The target was peptidyl-tRNA hydrolase: MSNIVQYIVVRSDLRSALNWPMGAVIAQCCHAATAVMHLNAGDSDTVEYLNDLDNMHKVVLEAKDEAALVKLSEKLKENEIKHKLWIEQPENIPTCIALKPYVKDTVHKYVKNFKLLKA

The starting nanobody, numbered sequentially along the chain, was: EVQLVESGGGVVQPGGSLRLSCAASGFDISKNYMYWYRQAAGIERELIAYISALDFTYYVDSVKGRFTISRDNSENTMYLQMNSLRAEDTGLYYCARSKPKTASFAGRPFSEYLYWGQGTLVTVSS

Predicted structure:
């Protein structure tokens, strides 16, 4: 069908520099993804994405640090690309961006320089 | 043992400047998020600024452009330069350090995730 995907960009330094346990990092992605789906529930790409629940496609990318993540969020906002920047409490730091579902080619240019998150 | 000691508070007139210091011991400030909070009478402590392990800085809107957070890793000391002070900046100023993250699902009170200093008082009055 169409190539609707959800991009998730999470800080790799949560593990490497801040020594967060893997479960805490995974929760950041879940927080951001859940929030962005709720905020965009009426969007046609979101509706189409959810019409086939067994075949949802997510791509998880890494940002090297807080500065890289904040810069991406600013760029997405400037271009009216709907996303959620998750701010983790109580630390009050950004940890993860989840875009709403999009046709891949619509948003690829904003994320193309981020690499897949490796364990 | 983690210790944080704030200093540099005092009385200053509106429009004035103060420089706060946070001397740290028992850990390396260069490897931690370091925070400044303040507490006005009758109010919860509020975040005003932080500096990340990679020197990314964050400021709440009410102090952005007036306050500058910095650190001297060789002295293991963090600073807050406060300019253009206003009466609403009056309060007890705390430095803080994040504790290690224990679990992603723990909704714990703010105070349980940070180590705190004892605070230094800033009074802005004419």

Every structure and effect described here was computed, not measured.

According to the structural model, K101H in the binder's CDR3 decreased binding. The original lysine lay against the target's W20, P21 and E91 and formed salt bridges with E88 and E91. Histidine is shorter and mostly neutral, so it probably could not replace that charge pairing, although the mutant gave no reliable pose to check. The starting design remained the incumbent.

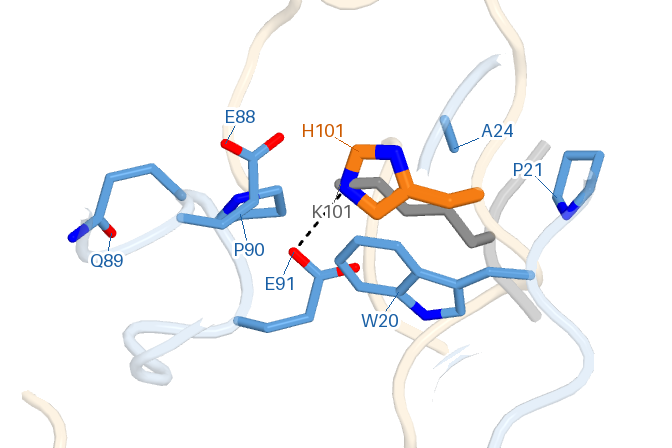
K101H near the target's W20, P21, E88 and E91, with the old side chain in gray, the new one in orange and target residues in blue. In every panel, a dashed line is a polar contact in that particular model; the discussion ignores those that don't recur across predictions.

The sequence containing K101Y was predicted to bind more loosely than the incumbent. A tyrosine ring could in principle suit the target's W20 and P21, but it offers no positive charge to the nearby glutamates. This complex was also too uncertain to read contacts from, and the lysine stayed.

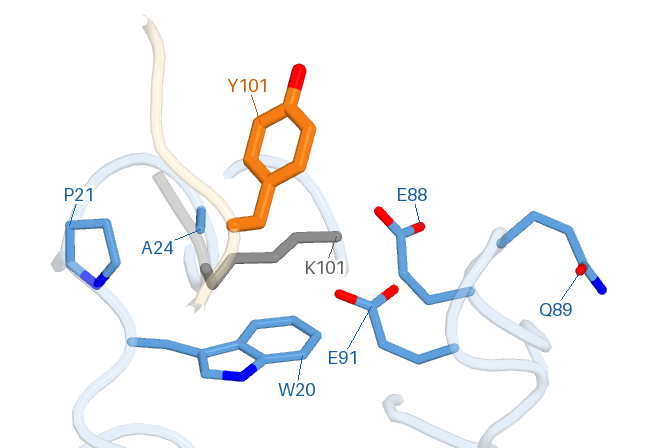
K101Y laid onto the earlier design's pose, beside the target's W20, P21, E88 and E91.

Predicted affinity after S98F, also in CDR3, improved greatly. The serine had made no consistent contact with the target, whereas the phenylalanine rested on the target's loop residues P90 and E91. Aromatic rings sit well against proline, and the larger side chain likely buried surface that serine could not reach. This mutant became the incumbent.

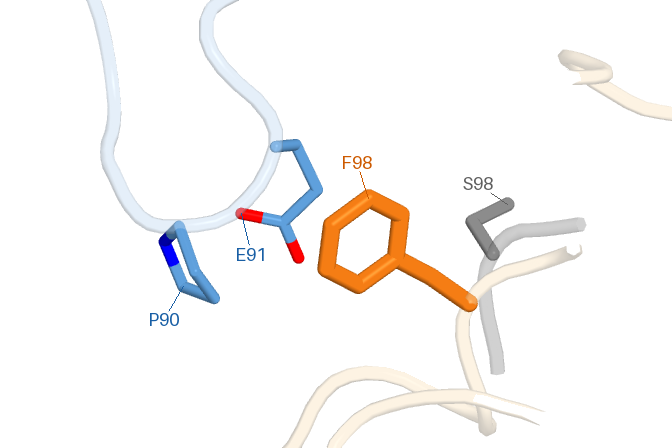
S98F with the target's P90 and E91.

With Y33K in CDR1, binding dropped sharply, per the model. The tyrosine had hydrogen-bonded to the target's R11 and E66 while lying against L18 and I93. Lysine might pair with E66, but it would also bring a positive charge near R11 and remove the ring from its hydrophobic neighbors. That reading was tentative because the mutant could not be placed with confidence, and the mutation was not kept.

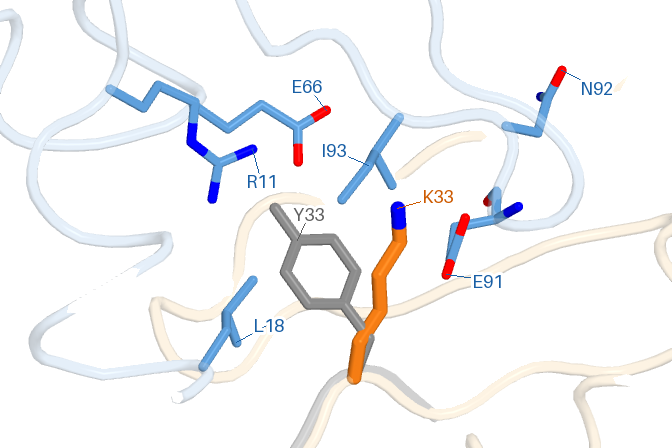
Y33K laid onto the earlier design's pose, among the target's R11, L18, E66 and I93.

L54Q in the binder's CDR2 favored binding in the prediction. Both leucine and glutamine sat against the target's D65, and no new hydrogen bond appeared, so the contacts alone did not explain the gain. A polar amide is plausibly a better neighbor for a carboxylate than a hydrophobic side chain is. The incumbent now carried S98F+L54Q.

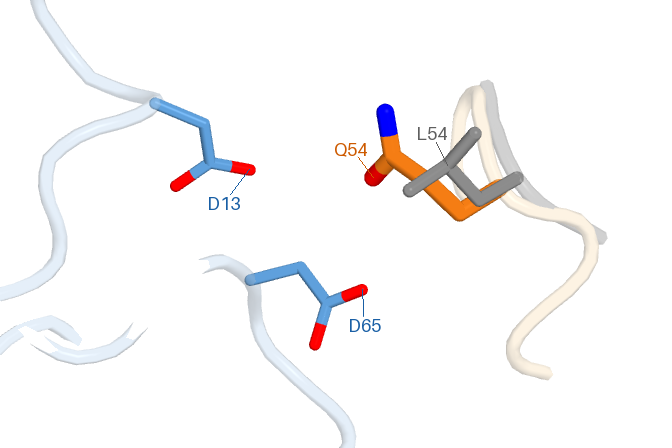
L54Q with the target's D13 and D65.

The computed affinity conferred by Y33V trailed the incumbent's by a wide margin. Valine is hydrophobic, but it cannot make the tyrosine's hydrogen bonds to the target's R11 and E66, and it is probably too short to span L18 and I93. No trustworthy pose emerged, but the result suggested that this position could suffer badly even without an added charge.

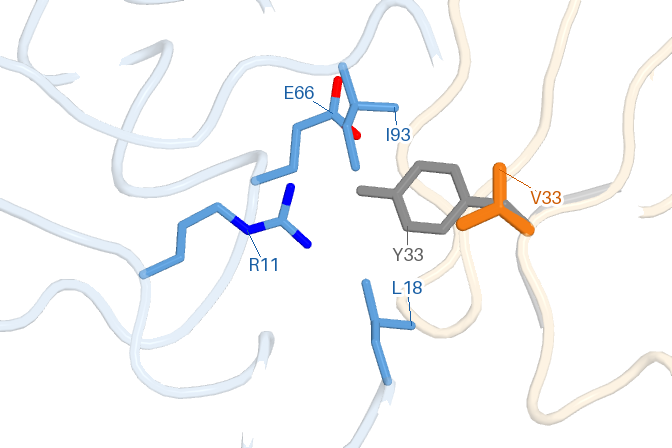
Y33V laid onto the earlier design's pose, with the target's R11, L18, E66 and I93.

The model indicated that Y35F in CDR1 decreased binding. The tyrosine had leaned on the target's E91 and hydrogen-bonded to its backbone, while the phenylalanine only grazed that residue. Since the two side chains differ by just a hydroxyl, this was fairly direct evidence that the hydrogen bond mattered, perhaps also by holding the ring in place. Y35 was retained.

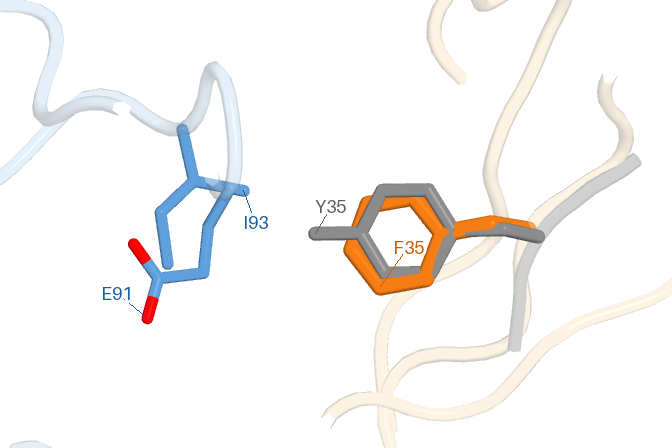
Y35F with the target's E91 and I93.

The mutant containing Y50S in CDR2 was expected to bind more loosely. The tyrosine had hydrogen-bonded to the target's E66 and pressed against E66 and I93, but serine held no lasting contact. Elsewhere, the binder's L47 lost the target's N92, and its F56 lost the target's V70. New contacts from the binder's P100 and K101 to the target's N19 and A24, respectively, apparently did not compensate, and the incumbent stood.

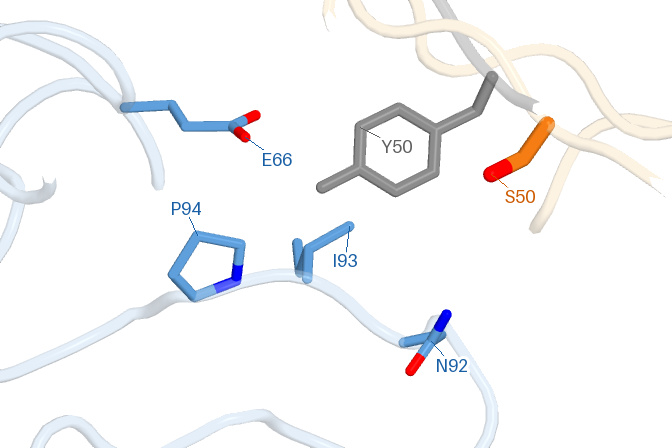
Y50S with the target's E66, N92, I93 and P94.

Modelled affinity after Y113F in CDR3 was essentially unchanged. Either ring lay against the target's P90, and the tyrosine had no hydrogen bond to the target to lose. In contrast to binder position 35, the hydroxyl here seemed dispensable. With no clear gain, the incumbent kept Y113.

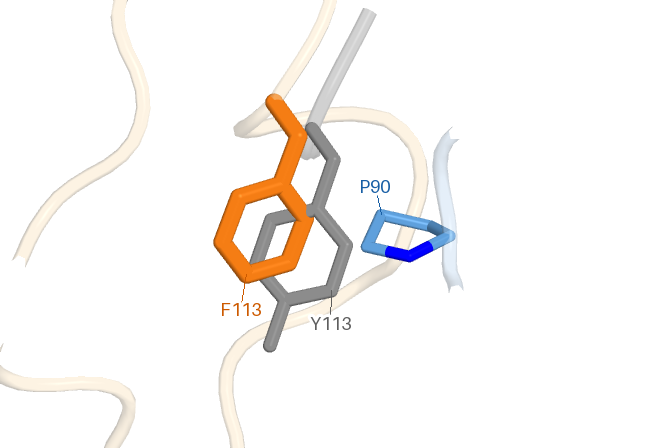
Y113F with the target's P90.

When K101R was tried, binding held about steady, per the model. Arginine preserved the salt bridges to the target's E88 and E91 and the contact with W20. It gave up P21 and added a hydrogen bond to the backbone of the target's Q89. This suggested that a positive charge on a long side chain mattered more than the exact contacts. Lysine remained in the incumbent.

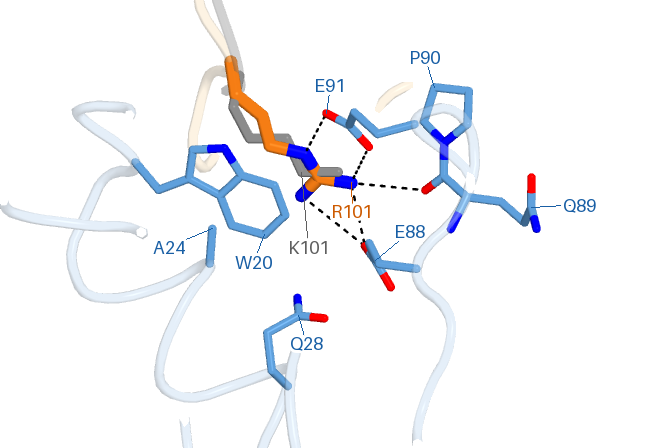
K101R with the target's W20, E88, Q89 and E91.

Y33N strongly disfavored binding in the prediction. Asparagine only brushed the target's L18 and I93 and did not reproduce the tyrosine's hydrogen bonds to R11 and E66. The binder's Y50 gained a hydrogen bond to the backbone of the target's N92, evidently too little to offset the loss. A polar group seemed inadequate without tyrosine's reach and ring, and the mutation was dropped.

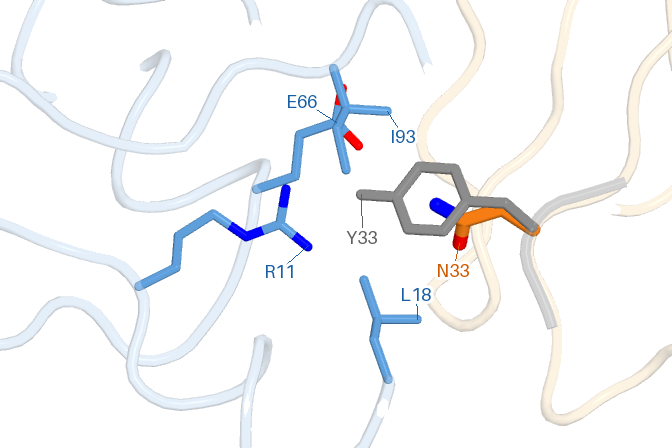
Y33N with the target's R11, L18, E66 and I93.

The predicted affinity with F56R in CDR2 fell short of the incumbent's. Like phenylalanine, arginine lay along the target's helical residues E66, A67 and V70, and it added a salt bridge to E66. However, the binder's Y50 lost its hydrogen bond and packing with E66 and engaged the target's N92 instead. The binder's K101 also lost its packing against E91, while its Y33 gained packing against R11. The new salt bridge may have displaced a more useful interaction, and F56 stayed.

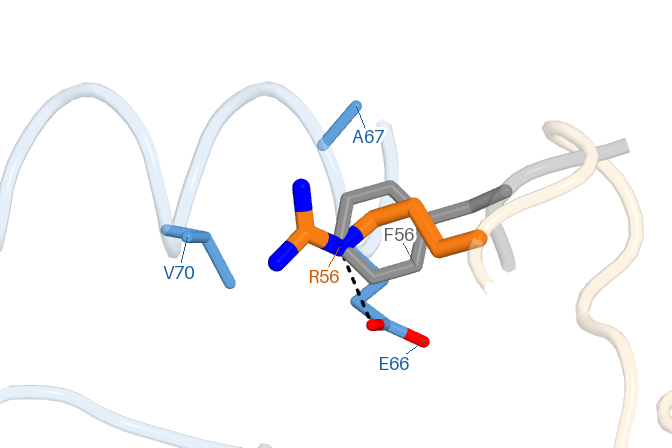
F56R with the target's E66, A67 and V70.

According to the model, F98L decreased binding substantially. Leucine still touched the target's E91 but no longer reached P90, and a new contact between the binder's K101 and the target's A24 did not make up for it. Serine had also lacked the P90 contact, so the ring against proline looked like the main contribution of F98, which was kept.

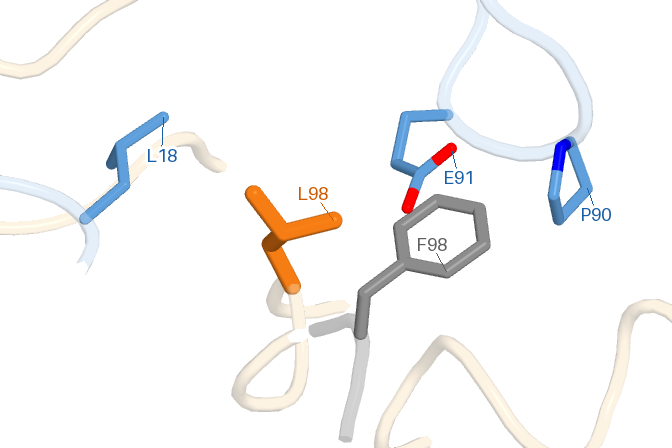
F98L with the target's L18, P90 and E91.

The sequence containing Y50N bound less tightly in the model. Asparagine made a hydrogen bond to the target's N92 but gave up the tyrosine's bond to E66 and its packing with E66 and I93. As with serine, the binder's F56 lost the target's V70, while its P100 and K101 picked up the target's N19 and A24. Both small replacements thus seemed to let the binder shift, and Y50 remained.

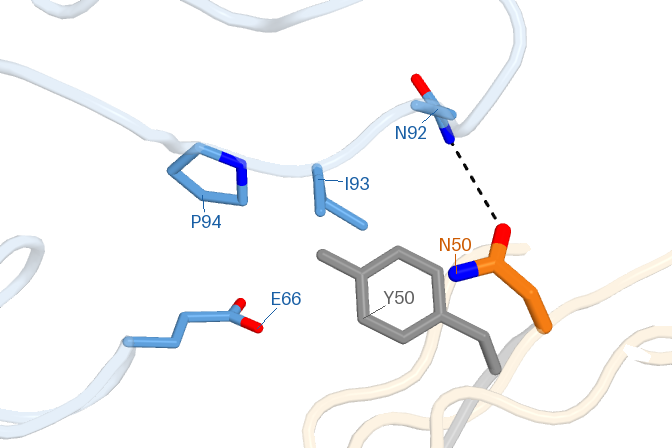
Y50N with the target's E66, N92, I93 and P94.

Computed affinity after K101Y, this time on the S98F+L54Q background, was reduced. Here the contacts could be read: tyrosine settled against the target's W20, P21 and A24, but the salt bridges to E88 and E91 were gone. Aromatic packing apparently could not stand in for the charge, so the incumbent was unchanged.

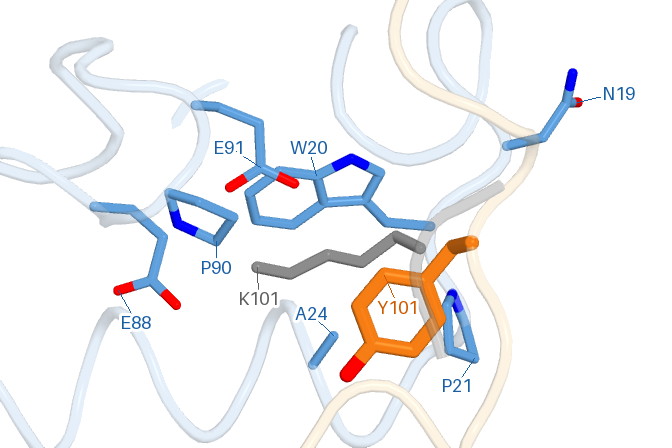
K101Y with the target's W20, P21, A24, E88 and E91.

With K101L, binding dropped, per the model. Leucine kept the contacts with the target's W20 and P21, much as the hydrocarbon stem of a lysine might, but it lost E88 and E91. This again pointed to the salt bridges, since only arginine had matched lysine at this position. The mutation was not carried forward.

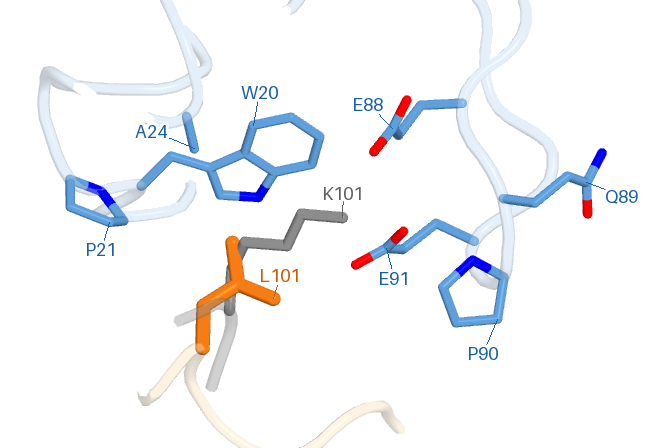
K101L with the target's W20, P21, E88 and E91.

A53L in the binder's CDR2 favored predicted binding. Alanine had made no stable contact, whereas leucine reached L18 on a target helix, and the binder's K101 also gained a contact with the target's A24. That second contact had appeared in weaker mutants too, so the hydrophobic pairing of the leucines was the likelier cause. This mutant became the incumbent.

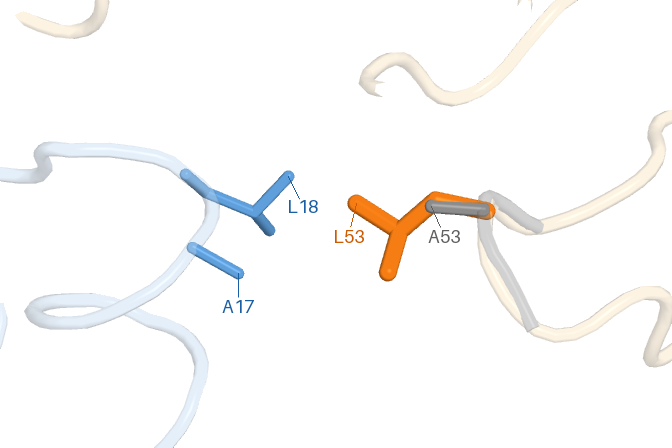
A53L with the target's A17 and L18.

The best design overall carried A53L+L54Q+S98F, had a confidently modelled interface, and was predicted to bind far better than the starting nanobody: EVQLVESGGGVVQPGGSLRLSCAASGFDISKNYMYWYRQAAGIERELIAYISLQDFTYYVDSVKGRFTISRDNSENTMYLQMNSLRAEDTGLYYCARFKPKTASFAGRPFSEYLYWGQGTLVTVSS

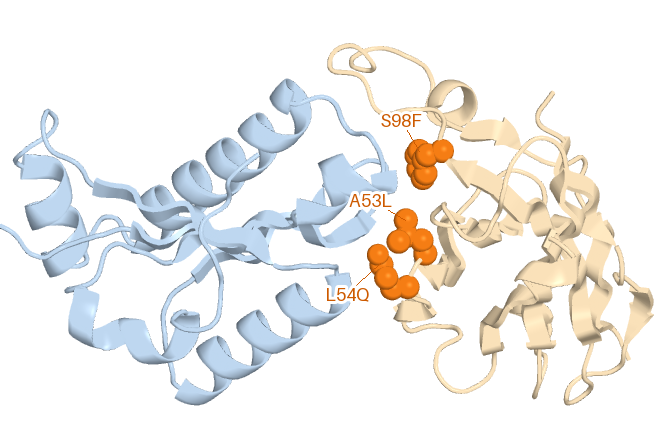
The whole final complex, with the target in pale blue, the binder in pale orange and the side chains of A53L+L54Q+S98F as orange spheres.

Taken together, the predictions favored a binder that surrounded the target's E88 to E91 stretch. That called for phenylalanine at binder position 98 against P90, tyrosine at 35 to hydrogen-bond to the E91 backbone, and a long positive side chain at 101, either lysine or arginine, to pair with E88 and E91. The binder's F110 and Y113 also covered P90, and phenylalanine served about as well at 113.

Around the target's E66 and I93, the predictions favored tyrosines at binder positions 33 and 50, each combining ring packing with hydrogen bonding, with 33 the less forgiving. In CDR2 they also preferred phenylalanine at 56 along the target's helix, leucine at 53 against the target's L18, and a polar glutamine at 54 beside the target's D65. The changes to avoid were replacing the rings at 33, 50 or 98 with the non-aromatic side chains tried, removing the hydroxyl at 35 or the charge at 101, and placing arginine at 56, where the added salt bridge came with losses at neighboring contacts.